The target is the competence protein ComK from an unclassified Sporosarcina; the sequence used may be a single domain of it. The site combines exposed strand edges, which a binder can pair with backbone to backbone, and a neighboring helix. The starting design is a 63-residue minibinder with three strands and a helix.

Target sequence: MRLLNEFIVKYGTIMFYPENDEYGNLHTRVFDNHSVYHVDVCPSELLDTNLKYYGSSLKGARDGASMILGGKSMTPIVVNAIHGIYWFPSKSPSSRDCIWFALHQIKHYEKIDQGKTLVTFYNDSTFKLDVSYYSFDKRVKEAYKLKCKIEERNNEIPVRIAETKEKFHFNKNDHNLNYGVVKVKPPPV

Starting binder: HIEERKMTVSMFVKGFLATVDLTSTRRGDRVNVDAEVTPPRGALTEDEALRAARRAIEIMEAS

Here is the predicted structure of the unmutated complex.
């Protein structure tokens, strides 16, 4: 793994992982679709440099996202709305173990033992995140909300939040490979 | 005897974020799974919700 002094986020960039050098200085391990890089600045500084490269800043992106979402901490950010690139933190950005994720790279995530979350990316790699499912899901939902609001503004088509749940009952026995399914309809309100 | 397993999975289906809550119950050689699919924003079609539920079951069974 080569040490770099800069890295430019691409669509294929998955996450910024914080790690210390031998002196305790915070650097960034960058996970891309096919490669891993080491950059000699911390994740927040690296993200800020990337935003400045395109004429923005981390402070500006956080302020804008906070205004859109009504939140004040751990906000996601717009990196490149035209290419659908939104990044979000796993916890407070001031934490030394905060990981930044690209929203579009996440395929699914689920609760696993000991209050951790298993994250699966579209390149089929996985990452065991030391953050509870509830906490991580909250971060993902805020990033998703930001994406939806930006897309709504860009497309000028109003989007309504649907809170309807869908229920299904699946069944099989050990002699069948496939589940039978029945949709369960809740009674009218 | 009856064995119960619960799992919660969040995933993207055609760009829509969905959360699937599973309760799997085994009685002998029969398996029943109740799946509840919640879209946090936007509405999934019934087919998209069914796809999410099936995928969550696959994830549960692989783990």
């Amino acid at each position: 793994m080569r040490l770099l002094n800069e890295f430019i986020v691409k669509y294929g960039t998955i996450m910024f992982y914080p790690e210390n050098d031998e002196y305790g200085n915070l650097h960034t391990r960058v996970f891309d679709n096919h490669s891993v890089y080491h950059v000699d600045v911390c994740p927040s500084e690296l993200l800020d440099t990337n935003l400045k490269y395109y004429g923005s800043s981390l402070k500006g992106a956080r302020d804008g996202a906070s205004m859109i979402l009504g939140g004040k901490s751990m906000t996601p950010i717009v990196v490149n709305a035209i290419h659908g690139i939104y990044w979000f933190p796993s916890k407070s950005p001031s934490s030394r173990d905060c990981i930044w994720f690209a929203l579009h790279q996440i395929k699914h995530y689920e609760k696993i033992d000991q209050g951790k979350t298993l994250v699966t990316f579209y390149n089929d790699s996985t990452f065991k995140l030391d953050v509870s499912y509830y906490s991580f899901d909250k971060r993902v939902k805020e990033a998703y909300k930001l994406k939806c609001k930006i897309e709504e503004r860009n497309n000028e088509i109003p989007v309504r939040i649907a809170e309807t749940k869908e229920k299904f009952h699946f069944n099989k026995n050990d002699h069948n490979l496939n589940y039978g399914v029945v949709k369960v309809k809740p009674p009218p309100v | 005897h009856i064995e119960e397993r619960k799992m919660t999975v969040s995933m993207f289906v055609k760009g829509f974020l969905a959360t699937v809550d599973l309760t799997s119950t085994r009685r002998g050689d029969r398996v029943n799974v109740d799946a509840e699919v919640t879209p946090p924003r936007g509405a999934l079609t019934e087919d998209e919700a069914l796809r999410a539920a099936r995928r969550a079951i696959e994830i549960m069974e692989a783990s």

At the start, the binder's first strand pairs with target K107 and Y109, and its third runs along target E166 to K172. Binder F12 and L17 lie against the target helix at V140 and Y144, while the binder's helix covers target F168, F170 and Y179.

All structures here are computer models, and every effect on binding is a prediction from scoring them, not a measurement. Each step is compared with the template, the best design up to that point.

## Step 1: P40→F

Binder P40, in the loop after the third strand, rests against target K141. The mutation ranks higher and enters the template. Phenylalanine reaches target Y144 and K145 as well as K141, though binder S10 loses its hydrogen bond to target D137. The larger ring probably helps by covering more of the tyrosine and the hydrocarbon stems of the lysines.

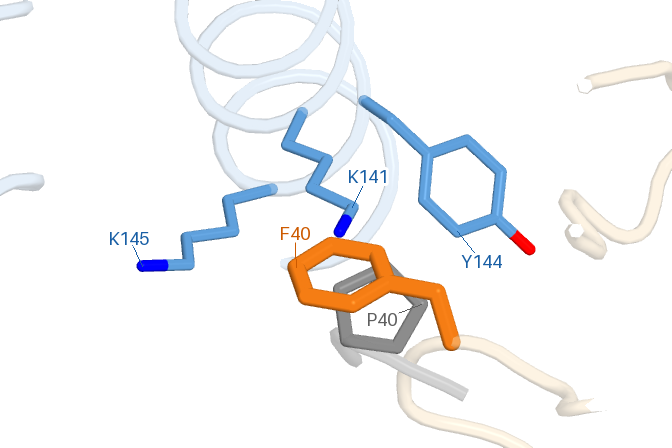
Binder P40→F beside target K141, Y144 and K145, with the old side chain gray, the new one orange and target residues blue. Throughout, dashed lines are the polar contacts of just the one model drawn; the text follows the consensus of the predictions, so the two can differ.

## Step 2: F12→I, V37→L

Binder F12 sits among target L103, V140 and Y144. In the current model, binder V37 pairs with the backbone of target F168 and touches F170. The pair is expected to reduce affinity and is dropped. I12 keeps a backbone bond to target K107 but lacks the ring's hydrophobic contacts, and L37 pairs with target E166 instead. An underfilled pocket is a plausible cause, though the mutations are not separated.

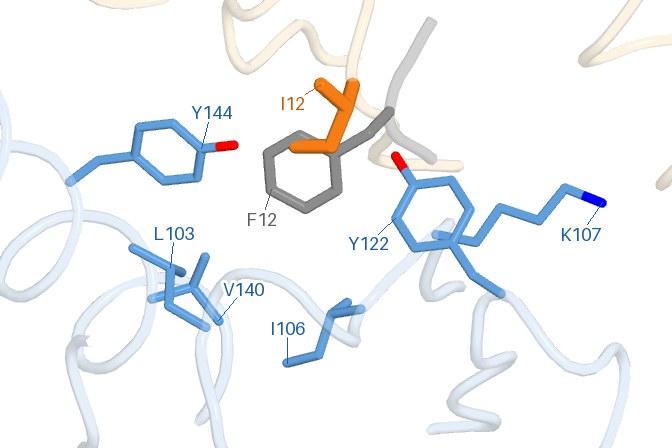
Binder F12→I with target L103, I106, K107, Y122, V140 and Y144.

## Step 3: V33→I

Binder V33, on the third strand, currently makes a backbone hydrogen bond to target K172. The ranking is essentially unchanged, so the template stays. Isoleucine keeps that bond, and its extra carbon finds no new partner.

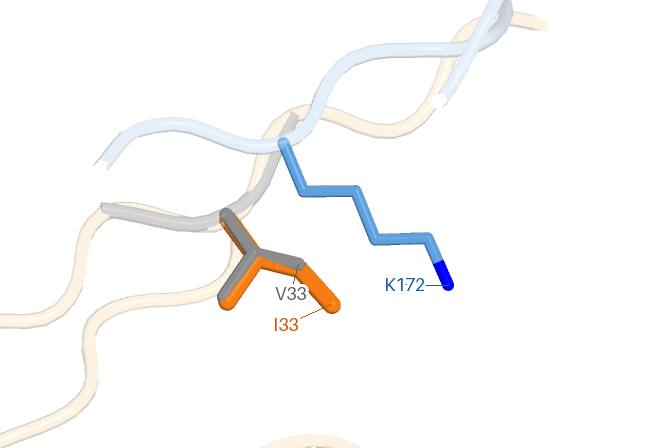
Binder V33→I next to target K172.

## Step 4: D29→N, R30→T, V33→I, A49→S

Binder D29 and R30 only graze target D174, with R30 also near H175. V33 pairs with target K172, and A49, on the binder's helix, touches target F168 and F170. Together the mutations rank higher, and all four are carried forward.

N29 hydrogen-bonds to target D174, T30 makes only light contact, and S49 meets target E166 and F168. I33 pairs with target F170 and lies against Y179, restoring the strand alignment of the starting design. Removing a negative charge beside D174 may help, but no single mutation can take the credit.

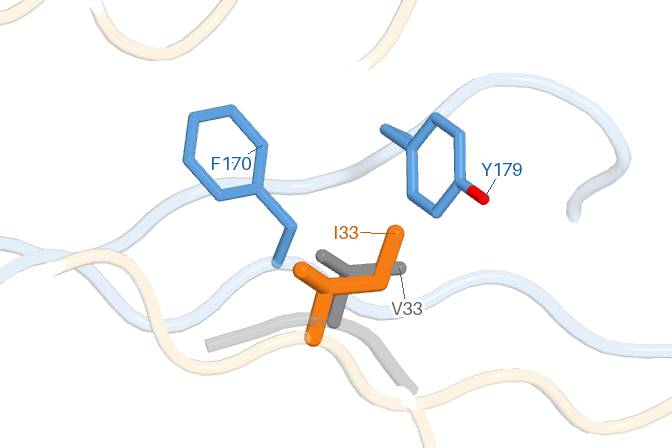
Binder V33→I with target F170 and Y179, the old binder superimposed on the new pose.

## Step 5: D34→S, E46→Q

Binder D34 hydrogen-bonds to target H169, and binder E46 forms a salt bridge with target K183. This variant ranks lower and is set aside. The shorter serine hardly reaches H169, while neutral glutamine still touches K183 without the charge pairing. Either loss could account for the decline.

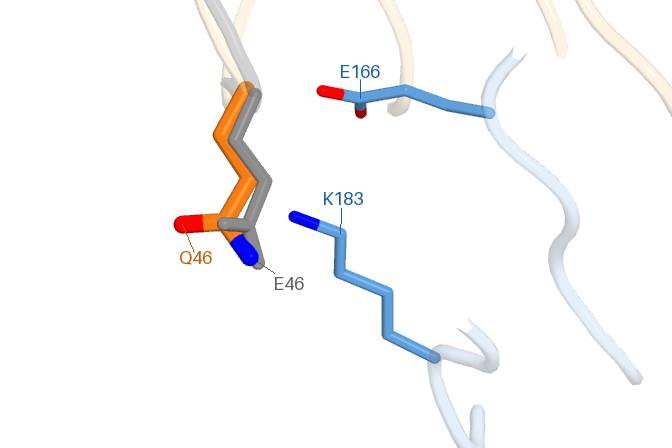
Binder E46→Q near target E166 and K183.

## Step 6: F40→P

Binder F40 lies against target K141 and Y144. Returning it to proline is expected to reduce affinity sharply, and phenylalanine stays. Proline contacts target R160 instead, and neighboring binder residues make new backbone bonds to target A162 and T164. These apparently cannot replace the ring, in agreement with step 1.

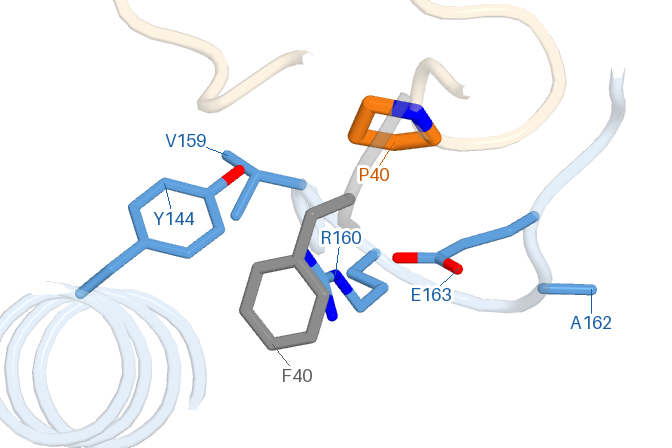
Binder F40→P with target Y144, V159, R160, A162 and E163, the old binder superimposed on the new pose.

## Step 7: F16→H

Binder F16, on the second strand, just brushes target Y144. With histidine the design ranks about level, and the template is kept. H16 touches and hydrogen-bonds to target R160, but a bond at this peripheral position may be worth little more than the bonds to water it replaces.

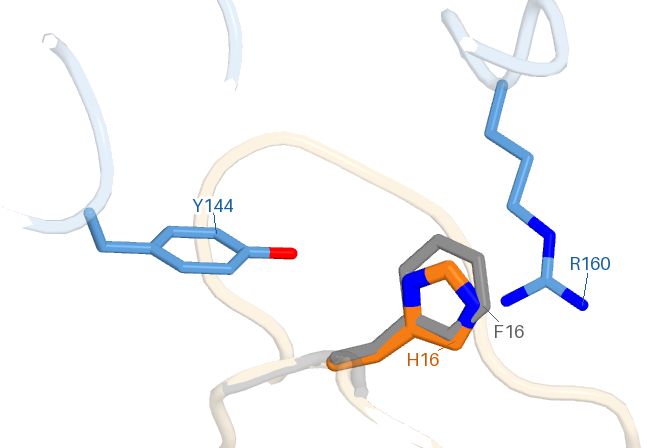
Binder F16→H between target Y144 and R160.

## Step 8: A35→R, A43→G

Binder A35 pairs with the backbone of target F168 and touches F170; binder A43, in a loop, skims target A162. The result ranks far lower and is discarded. Neither new residue holds a steady contact, and binder N29 and V31 lose their bonds to target D174 and K172. A long, charged arginine probably fits poorly against the aromatic patch and loosens the strand, although glycine's flexibility may contribute.

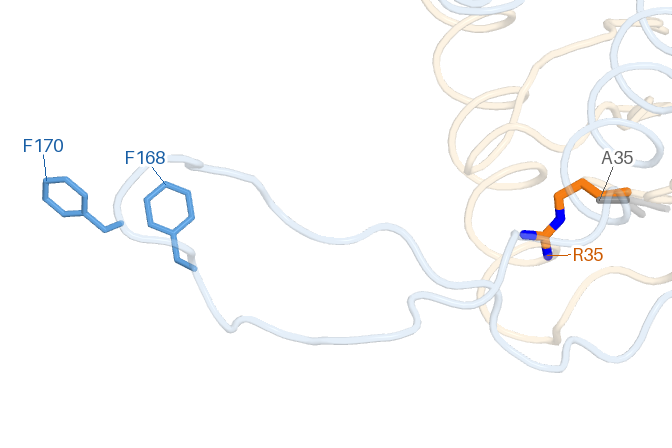
Binder A35→R by target F168 and F170.

## Step 9: T30→R, I33→V

Binder T30 lightly touches target N171 to N173, while I33 pairs with target F170 and contacts Y179. Undoing this half of step 4 is expected to reduce affinity, so T30 and I33 remain. Valine keeps the same partners and arginine stays marginal, so their own contacts explain little. Nearby, binder N32 loses its hydrogen bond to target N171, and N29 switches to a backbone bond with target D174.

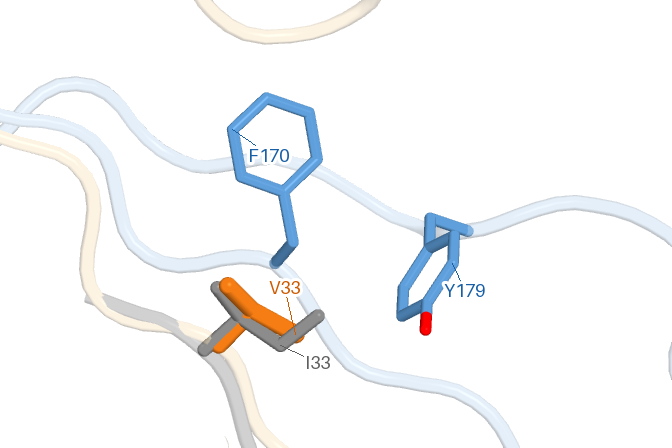
Binder I33→V against target F170 and Y179.

## Step 10: N32→Y, I57→M

Binder N32 hydrogen-bonds to target H169 and N171, and binder I57 rests on target F170 and Y179. The template holds, as the variant ranks lower. Tyrosine touches N171 but makes neither bond, whereas methionine keeps both aromatic partners. That points tentatively to position 32, where a small amide seems suited to its polar neighbors.

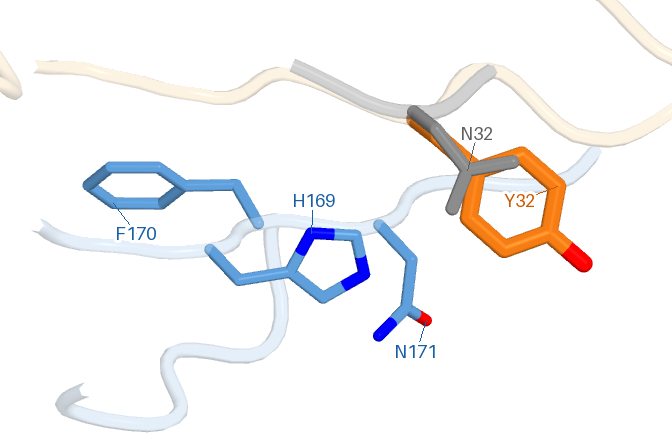
Binder N32→Y with target H169, F170 and N171.

## Step 11: F40→K, E61→Y

Binder F40 covers target K141 and Y144, and binder E61 touches and hydrogen-bonds to target Y179. A large reduction in affinity is expected, and neither mutation is kept. K40 retains contact with Y144 and gains a salt bridge to target D137, but Y61 scarcely meets Y179. The new charge pair seems insufficient to offset losing both the ring at 40 and the hydrogen bond at 61.

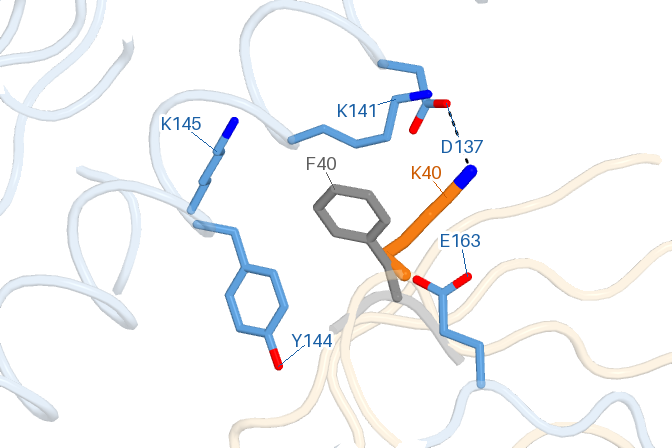
Binder F40→K amid target D137, K141, Y144, K145 and E163.

## Step 12: L17→Y, P39→E

Binder L17 lies along target V140, K141 and Y144, and binder P39 touches target E163 and T164. These mutations are expected to enhance affinity, and both join the template.

Y17 keeps leucine's partners and adds hydrogen bonds to target D137 and, through the backbone, to Y144. E39 pairs with the backbone of target T164, perhaps because it has the amide hydrogen that proline lacks. Either could supply the gain. Binder F40 also moves from target K141 and Y144 to E163, so its role is not tied to one spot.

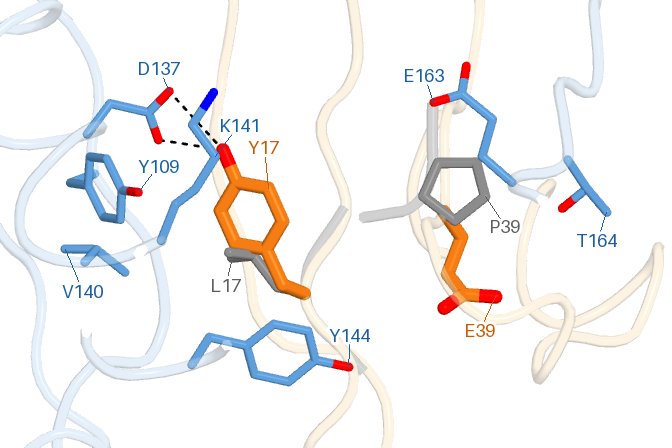
Binder L17→Y and P39→E with target Y109, D137, V140, K141, Y144, E163 and T164.

## Step 13: R26→Q

Binder R26 formed a salt bridge with target D174 at the start but has no stable contact in this template. The ranking hardly moves, and arginine is retained. Glutamine finds no partner either, suggesting that the position now contributes little.

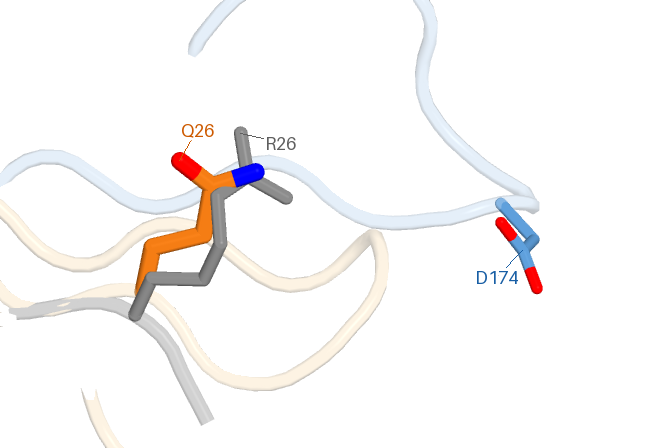
Binder R26→Q near target D174.

## Step 14: F16→Y, F40→Y

Binder F16 grazes target Y144, and F40 leans on target E163. Little change in affinity is expected, so the template stands. Y16 remains peripheral, while Y40 keeps E163 and adds a backbone bond to target A162. Both positions appear to have room for a hydroxyl without profiting from it.

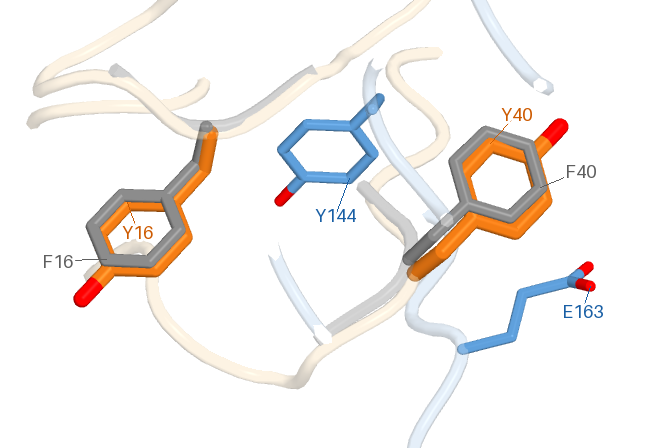
Binder F40→Y and F16→Y with target Y144 and E163.

## Step 15: F12→Y, A35→L

Binder F12 nestles among target L103, I106, V140 and Y144, with backbone hydrogen bonds to K107 and Y122. Binder A35 pairs with target F168 and touches F170. The combination ranks much lower and is rejected. Y12 keeps only the K107 bond, while L35 stays paired and contacts both phenylalanines. The likelier cause is a hydroxyl that the hydrophobic pocket cannot accommodate, though crowding by leucine is not excluded.

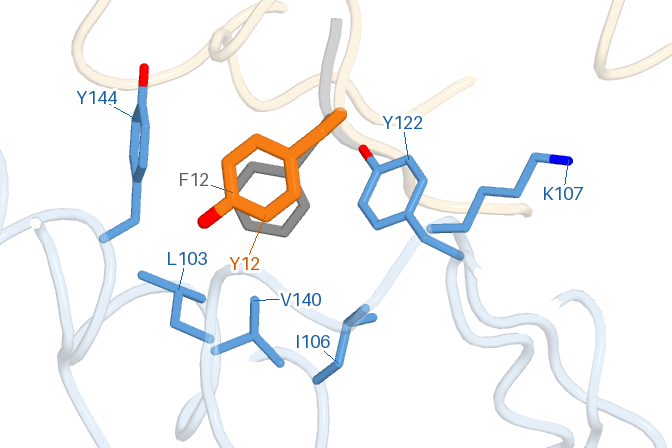
Binder F12→Y with target L103, I106, K107, Y122, V140 and Y144.

## Step 16: Y17→F, V37→A, E46→D, I59→L

Binder Y17 bonds to target D137 and lies along its helix, and V37 pairs with target E166 and touches F168. Binder E46 forms a salt bridge with target K183, and I59 contacts target H108 and E110. The variant ranks far lower and is not adopted. Its placement on the target is too uncertain to read contacts from. Losing a hydroxyl, shortening two side chains and reshaping another might add up, but the cause is unresolved.

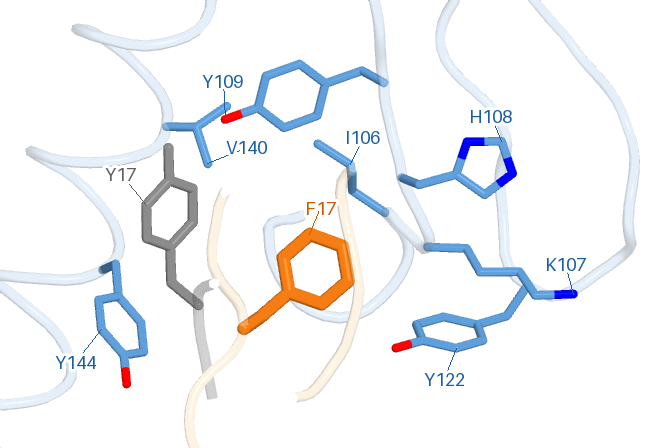
Binder Y17→F, with the variant superimposed on the earlier pose, near target I106, K107, H108, Y109, Y122, V140 and Y144.

## The final design

The best design is the template from step 12, carrying L17→Y, D29→N, R30→T, V33→I, P39→E, P40→F and A49→S. It ranks far higher than the start, and its interface is predicted with confidence.

Final binder: HIEERKMTVSMFVKGFYATVDLTSTRRGNTVNIDAEVTEFRGALTEDESLRAARRAIEIMEAS

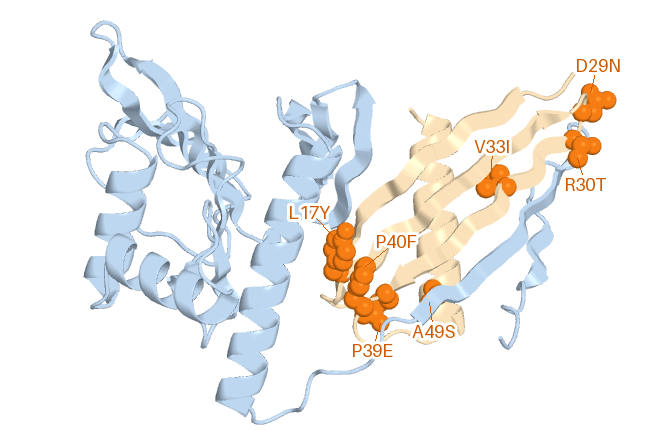
The final complex, with the target pale blue, the binder pale orange and side chains that differ from the start as orange spheres.

## What the target wants

The predictions favor backbone pairing on both sides of the site: binder S10 and F12 with target Y109 and K107, and binder residues 29 to 39 along target D174 to T164. Against the target helix, they favor phenylalanine in the hydrophobic pocket at binder position 12 and tyrosine at 17, within reach of target D137. Position 40 does best with an aromatic ring, the only preference established by single mutations.

Over target F168, F170 and Y179, the favored design places a small alanine at binder position 35 and aliphatic residues at 33, 37, 50 and 57. Around these, binder N29, N32 and D34 hydrogen-bond to target D174, N171 and H169, while E46 and E61 pair with target K183 and K172. Positions 16 and 26 tolerate the changes tried.

Proline at 40 is best avoided. On the weaker evidence of combined mutations, the predictions also disfavor lysine there, isoleucine or tyrosine at 12, bulky residues at 35, and changes that give up the polar contacts at 32, 34, 46 or 61.